# Designing a minibinder against a Pseudomonadota glycosyltransferase

The target is a glycosyltransferase from Pseudomonadota.

Target sequence: MTEIIPDGLLSVVIPNYNYARFVSESIASIADQTYGPIELIVVDDASTDNSVEVIRAALDAAADRLFSTKLIALPDNVGKLGALNRAMPHARGHYFVIHDSDDLLSPGYAERTIAELEAARANDPAIAIVYSDCMLISQTGEVIDRGKSATFDPALIERYSFIPEPAMCLAAPVMETAPYDETIRKGTKHHKWKRIIANGWKGLHIPEPLFSYRMHDGNLSGIGKRVIAEVERGEGGERILSGYWPLQTTER

Starting binder sequence: MTKKEKIKKLFARFYRVAEKHGLLAEGFLNKQFLSVLRLFQNYLMEKFGISEEEIKKIFREFLRENFG

This is the structural model for those sequences.
């Protein structure tokens, strides 16, 4: 045998587009996991900032703490699902996580979520996804609030997206749903989760904040002022909303 | 209409406008939606002269009344 894949290998894929200012911390949070072995695959979706240089340096700095590292620098922008389609065939792990380039995993994320996944599977082998709550952090890393998800309910997923990325997965159930339809540009997380669940797989919620979700101006893209102006003009309705379950951002 | 009733009415409009712009597509952990929601809450705090604690309380009541 010319290559040996360790038992329990976790594959982490980071899709990146124009997040040079955040991606090195994202990579560092993978390298700082208490769990190993980990392989890290970063796919850059033809960024126009200095992302590729930043990623290459961060992967070099992390290399001695990881089983392997890989940078896939795409020549053209193909969107998040397209970038994932190019990265996922390189993933060799038993476990699999997609980790956004502007977010952070807590140091114990992989250890805790893999342990919960294995314990749950001893009783229900259809469980393939473990997801958690998050801390909401500012663009400089200060904690602002907590984001809460919901207890797993396959009927609820038909109407609402409640599973975040990241979520700890068995790799095989995820790979069964690849390649994704690259024409999908909105609801990409929900699209992926619905496909896995439609194949009979289940999730498990840990009601603890095990990752940090970064809030920054890139999330707004000017849309916030537009929304406020439209509300002020009396647009929208006063009707009760249906089909959506908003994130609860506070306990109190 | 009371101040609280006005604010809840504005949250309902906010959700409808946000839906129009596709901000609700990713559900619970949509970064863009959360950023816009926080910006909107800050706008309401300034407009009505109320605290962050008060706006969050009103928002929780709104959610309970409209989503259970």
């Amino acid at each position: 045998m010319t290559e040996i894949i360790p038992d329990g290998l976790l594959s982490v894929v980071i899709p990146n587009y124009n997040y040079a200012r955040f991606v090195s911390e994202s990579i560092a949070s993978i390298a700082d996991q208490t769990y190993g072995p980990i392989e890290l695959i970063v796919v850059d979706d033809a960024s126009t900032d200095n992302s590729v240089e930043v990623i290459r340096a961060a992967l070099d700095a992390a290399a001695d703490r990881l089983f392997s590292t890989k940078l896939i620098a795409l020549p053209d922008n193909v969107g998040k699902l397209g970038a994932l389609n190019r990265a996922m065939p390189h993933a060799r792990g038993h476990y699999f996580v997609i980790h956004d380039s502007d977010d952070l995993l807590s140091p114990g994320y992989a250890e805790r979520t893999i342990a919960e996944l294995e314990a749950a599977r001893a009783n229900d082998p259809a469980i393939a996804i473990v997801y958690s709550d998050c801390m909401l952090i500012s663009q400089t890393g200060e904690v602002i609030d907590r984001g809460k998800s919901a207890t797993f309910d396959p009927a609820l997923i038909e109407r609402y997206s409640f599973i975040p990325e990241p979520a700890m997965c068995l790799a095989a159930p995820v790979m069964e749903t690849a390649p994704y339809d690259e024409t999908i540009r909105k609801g990409t997380k929900h699209h992926k989760w619905k496909r896995i669940i439609a194949n009979g797989w289940k999730g498990l919620h840990i009601p603890e904040p095990l990752f940090s979700y970064r809030m920054h101006d890139g999330n707004l893209s000017g849309i916030g002022k537009r929304v406020i102006a439209e509300v002020e003009r009396g647009e929208g309705g006063e009707r009760i909303l249906s089909g959506y379950w908003p994130l609860q951002t506070t306990e109190r | 209409m009371t101040k609280k009733e006005k604010i809840k009415k504005l949250f309902a409009r906010f959700y409808r406008v946000a839906e129009k712009h596709g901000l609700l597509a990713e559900g619970f952990l949509n970064k863009q939606f959360l950023s816009v929601l926080r910006l909107f809450q800050n706008y309401l705090m300034e407009k009505f002269g109320i605290s962050e604690e008060e706006i969050k309380k009103i928002f929780r009541e709104f959610l309970r009344e409209n989503f259970g």

None of these binders was made or assayed, so every structure and binding effect is a prediction.

1. Q: What happens if the binder takes Ala25 to Gln, Phe28 to Pro and Arg64 to Glu? In its loop, Ala25 grazes target Ser161 and His190, while Phe28 lies against target Phe162 and Pro246. Arg64 has no lasting contact.
A: Computed binding goes up, and this candidate becomes the current lead. Gln25 hydrogen-bonds to target His190 and the Ser161 backbone, and Pro28 meets target Trp245. A stiffer, better anchored loop may explain the gain, though no mutation can be credited alone.

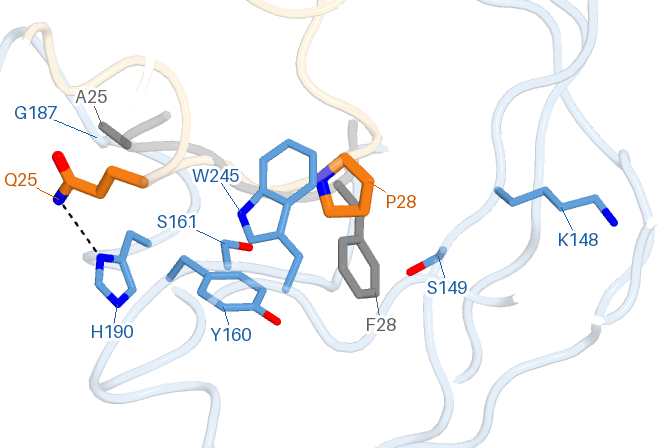
Phe28 to Pro and Ala25 to Gln, with old side chains gray, new ones orange and target residues, including Ser161, His190 and Trp245, blue. These views use one predicted model apiece and draw its polar contacts as dashes; some don't hold up in repeat predictions, and the text doesn't count them.

2. Q: How about Arg16 to Phe, Val36 to Ile and Arg60 to Glu? Binder Arg16 touches target Gly236 and Leu241, Val36 sits against target Gly224 and Val227, and Arg60 meets target Glu251.
A: Predicted affinity falls sharply. No reliable complex emerges, so the new contacts are unknown. Isoleucine might crowd the spot where binder helix 2 meets the target helix.

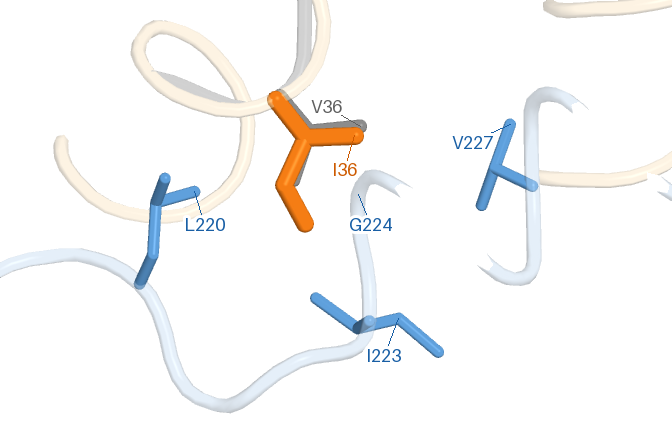
Val36 to Ile, overlaid on the lead's pose near target Gly224 and Val227.

3. Q: What of Arg16 to Tyr, Ser35 to Val and Glu52 to Leu? Binder Arg16 lies near the like-charged target Arg239, Ser35 hydrogen-bonds to target Asn219, and Glu52 brushes target Ile144.
A: The calculation disfavors this candidate. Tyr16 still touches target Gly236, and Val35 contacts target Met215 and Leu220. Losing the serine's hydrogen bond may outweigh any relief of charge repulsion.

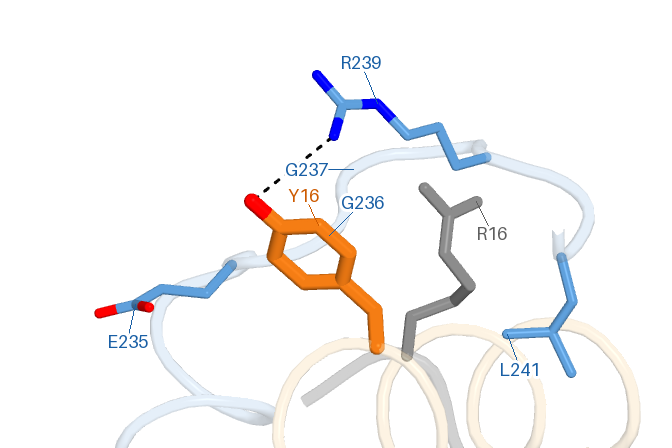
Arg16 to Tyr beside target Gly236, Arg239 and Leu241.

4. Q: Where do Leu29 to Tyr, Ser35 to Met and Phe67 to Ile take us? Binder Leu29 nestles among target Gly147, Pro164 and Tyr213, Ser35 bonds to target Asn219, and Phe67 skims target Trp245.
A: Computed binding goes down. Tyr29 hydrogen-bonds to the target backbone at Ser132 and Ser149, but its own backbone loses its bonds to target Lys189 and Tyr213. The larger ring may displace the loop.

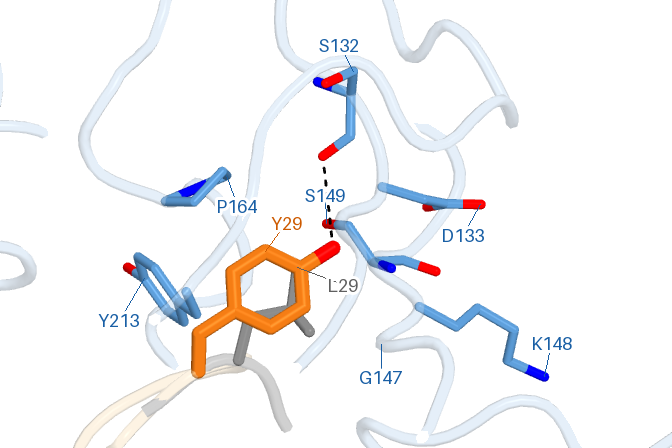
Leu29 to Tyr among target Ser132, Ser149, Pro164 and Tyr213.

5. Q: What follows from Glu19 to Met, Val36 to Met and Tyr43 to Phe? Binder Glu19 grazes target Leu241, Val36 rests on target Gly224 and Val227, and Tyr43 hydrogen-bonds to target Glu232.
A: The predicted effect is strongly negative, and the binder's placement becomes uncertain. Extra bulk at position 36 is again a suspect, as is removing the hydroxyl of Tyr43.

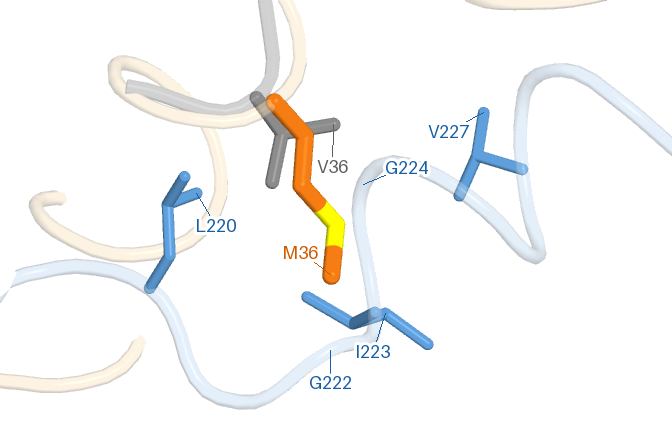
Val36 to Met, superimposed on the lead's pose beside target Gly224 and Val227.

6. Q: How do Arg13 to Leu, Leu29 to Ala and Lys31 to Arg fare? Binder Arg13 forms a salt bridge with target Glu238, Leu29 sits by target Pro164, and Lys31 pairs with target Asp100, Asp102 and Asp103.
A: They are heavily disfavored by the calculation, leaving no dependable model of the contacts. Position 31 stays positive, but removing the charge at 13 and most of the side chain at 29 plausibly weakens important anchors.

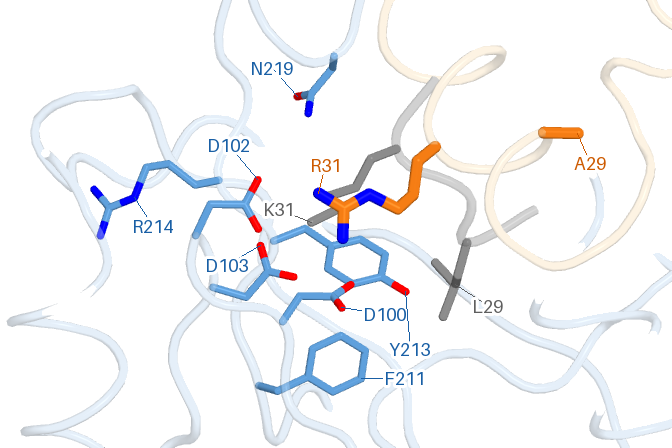
Leu29 to Ala and Lys31 to Arg, placed on the lead's pose near target Asp102, Asp103 and Tyr213.

7. Q: What about Ala12 to Leu, Asn30 to Asp and Phe59 to Tyr? Binder Ala12 touches target Glu238, Asn30 just reaches target Lys189, and Phe59 has no regular partner.
A: Predicted affinity rises, giving a new current lead. Leu12 spreads across target Glu238, Arg239 and Ile240, while Asp30 forms a salt bridge with target Lys189. Added nonpolar contact and charge pairing probably help; Tyr59 remains unengaged.

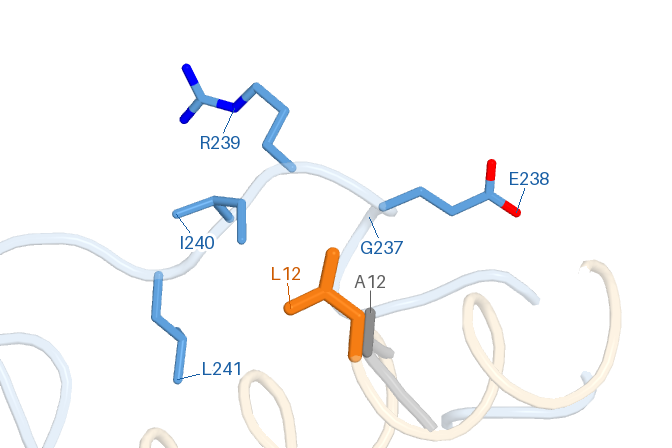
Ala12 to Leu against target Glu238, Arg239 and Ile240.

8. Q: What do Leu12 to His, Pro28 to Trp and Asn66 to Gln do? Binder Leu12 covers target Glu238 through Ile240, Pro28 touches target Tyr160 and Trp245, and Asn66 brushes target Ile240.
A: Computed binding goes down steeply. Trp28 makes broad contact, including with target Phe162 and Phe211, but His12 scarcely engages and binder Gln25 loses its backbone bond to target Ser161. Accommodating the large ring may cost the loop its fit.

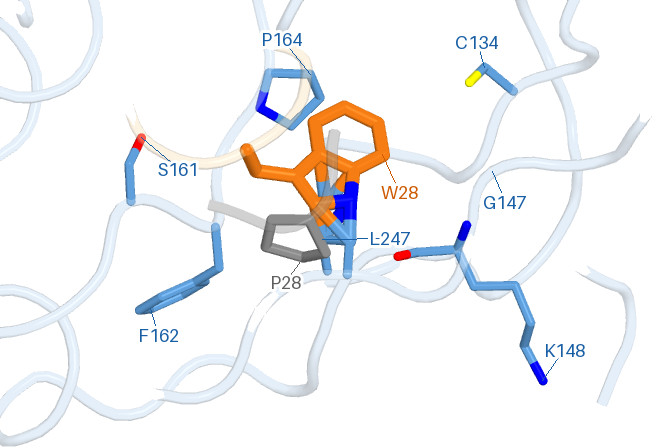
Pro28 to Trp among target Lys148, Ser161, Phe162 and Pro164.

9. Q: And Leu12 to Asp, Glu26 to Ala and Pro28 to Glu? Binder Leu12 and Pro28 sit as before, while Glu26 hydrogen-bonds to the target backbone from Thr188 to His190.
A: The calculation strongly disfavors them. The new residues make only glancing contact. A carboxylate suits the exposed amides at the start of a helix, so removing Glu26 is probably costly, and aspartate cannot replace leucine's nonpolar surface.

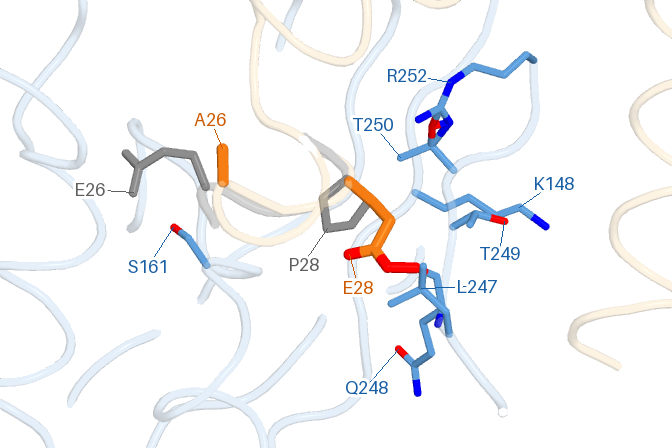
Pro28 to Glu and Glu26 to Ala, with target Lys148, Ser161 and Leu247.

10. Q: What should we expect from Glu19 to Pro, Lys20 to Tyr and Asp30 to Gln? Binder Glu19 touches target Tyr244, Lys20 pairs with target Glu230 and Glu235, and Asp30 with target Lys189.
A: Predicted affinity falls a long way, with no trustworthy bound arrangement. Proline probably disrupts binder helix 1, and the neutral replacements cannot form salt bridges.

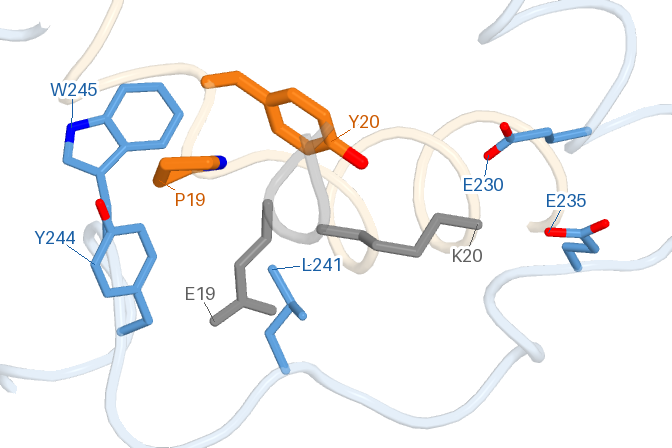
Lys20 to Tyr and Glu19 to Pro, overlaid on the lead's pose near target Glu230, Glu235 and Tyr244.

11. Q: What comes of Gln32 to Thr, Arg38 to Met and Leu39 to Glu? Along binder helix 2, these residues touch target Ile223, Ile144, and Gly224 with Ile228, respectively.
A: The predicted effect is positive, and this candidate becomes the current lead. Met38 spans target Ile144 and Met215, a nonpolar patch that plausibly suits it better than arginine. Thr32 and Glu39 make only faint contacts, which do not explain the gain.

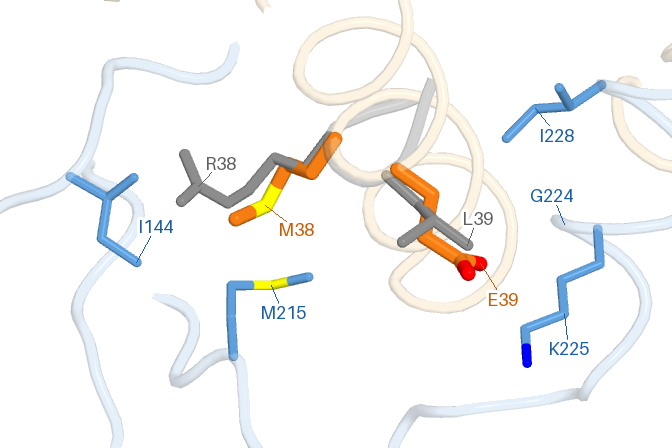
Leu39 to Glu and Arg38 to Met near target Ile144, Met215, Lys225 and Ile228.

12. Q: What if Gln25 to Ala, Pro28 to Phe and Glu39 to Leu restore the starting residues? Binder Gln25 bonds to target His190 and Ser161, Pro28 now skims target Phe162 and its neighbors, and Glu39 grazes target Lys225.
A: Computed binding goes down markedly. Leu39 regains target Gly224 and Ile228, and Phe28 meets target Pro246, but Ala25 cannot keep the bond to target His190. This suggests that loop anchoring matters more than the recovered packing.

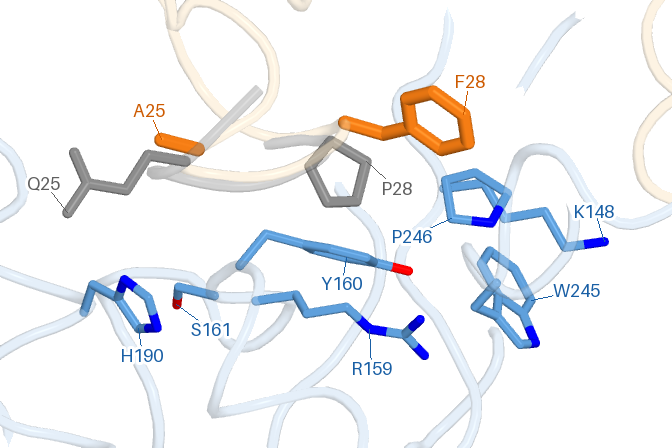
Pro28 to Phe and Gln25 to Ala beside target Ser161, His190 and Pro246.

13. Q: How about Lys20 to Gln, Glu26 to Tyr and Leu29 to Pro? Binder Lys20 pairs with target Glu230 and Glu235, Glu26 holds the target backbone around Thr188, and Leu29 bonds through its backbone to target Lys189 and Tyr213.
A: The predicted effect is large and negative. All those polar links disappear, which likely explains the fall. Tyr26 instead rests on target Lys186 and Gly187, and Pro29 on target Ser149, Phe162 and Pro164.

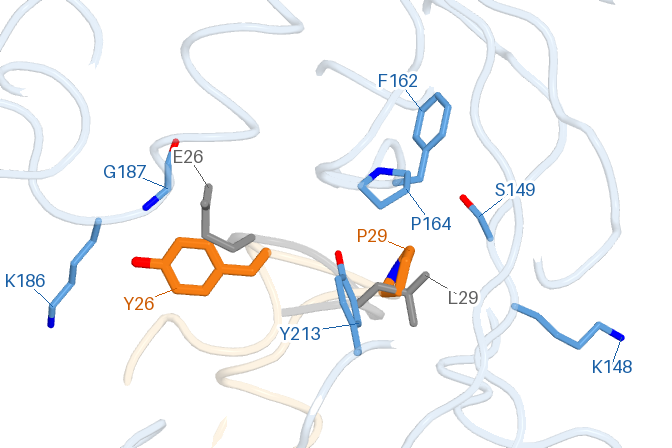
Leu29 to Pro and Glu26 to Tyr near target Phe162, Pro164 and Gly187.

14. Q: What results from Lys20 to Tyr, Leu29 to Met and Phe67 to Val? Binder Lys20 and Leu29 have the same partners as before, and Phe67 lies along target Pro246 through Gln248.
A: Predicted affinity falls. Met29 reaches further, to target Asp133 and Phe211, but loses the backbone bond to target Lys189. Tyr20 finds no stable partner, and Val67 gives up target Gln248. Wider packing apparently cannot repay these losses.

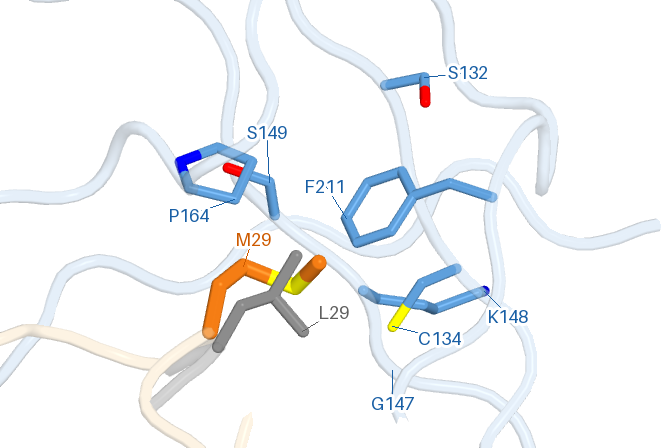
Leu29 to Met among target Cys134, Pro164 and Phe211.

15. Q: How do Gln25 to Val, Pro28 to His and Lys31 to Val fare? Binder Gln25 bonds to target His190, Pro28 lightly brushes target Tyr160, and Lys31 pairs with target Asp102 and Asp103.
A: This candidate is strongly disfavored by the calculation and cannot be placed reliably. Valine offers neither glutamine's hydrogen bond nor lysine's charge, which may account for the result.

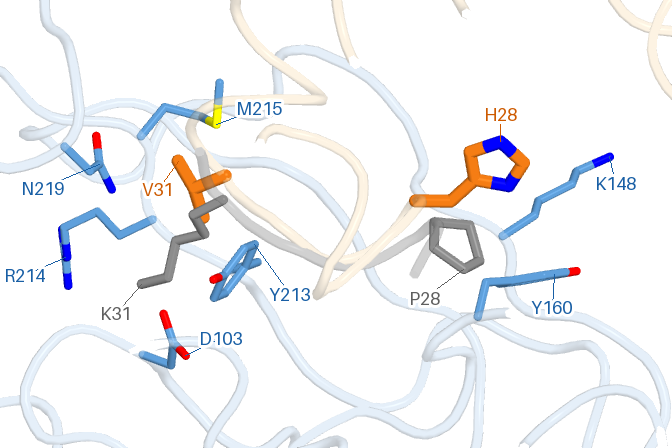
Lys31 to Val and Pro28 to His, superimposed on the lead's pose near target Asp103, Tyr160 and Tyr213.

The best design is candidate 11, which also carries the mutations of candidates 1 and 7. Its computed binding is far above the starting binder's, and its interface is predicted with confidence.

Final binder sequence: MTKKEKIKKLFLRFYRVAEKHGLLQEGPLDKTFLSVLMEFQNYLMEKFGISEEEIKKIYREFLEENFG

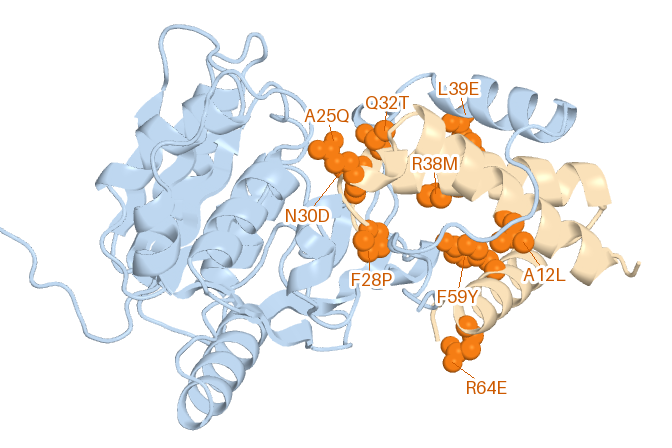
The final complex, with the target pale blue, the binder pale orange and side chains that differ from the start as orange spheres.

What does this target want from a binder? Because mutations came in groups, each preference is an inference. The predictions favor positive residues at binder positions 13, 20 and 31, facing target carboxylates, and aspartate at 30, facing target Lys189. In the binder's loop, they favor hydrogen bonds from Gln25 and Glu26, a compact Pro28, and leucine at 29 with its backbone bonds intact. Nonpolar Leu12, Val36 and Met38 supply packing from the binder's helices, while Tyr43 offers a hydroxyl to target Glu232.

The predictions argue against enlarging binder positions 28 and 36, placing proline within helix 1, and trading salt bridges or backbone hydrogen bonds for broader side-chain contact.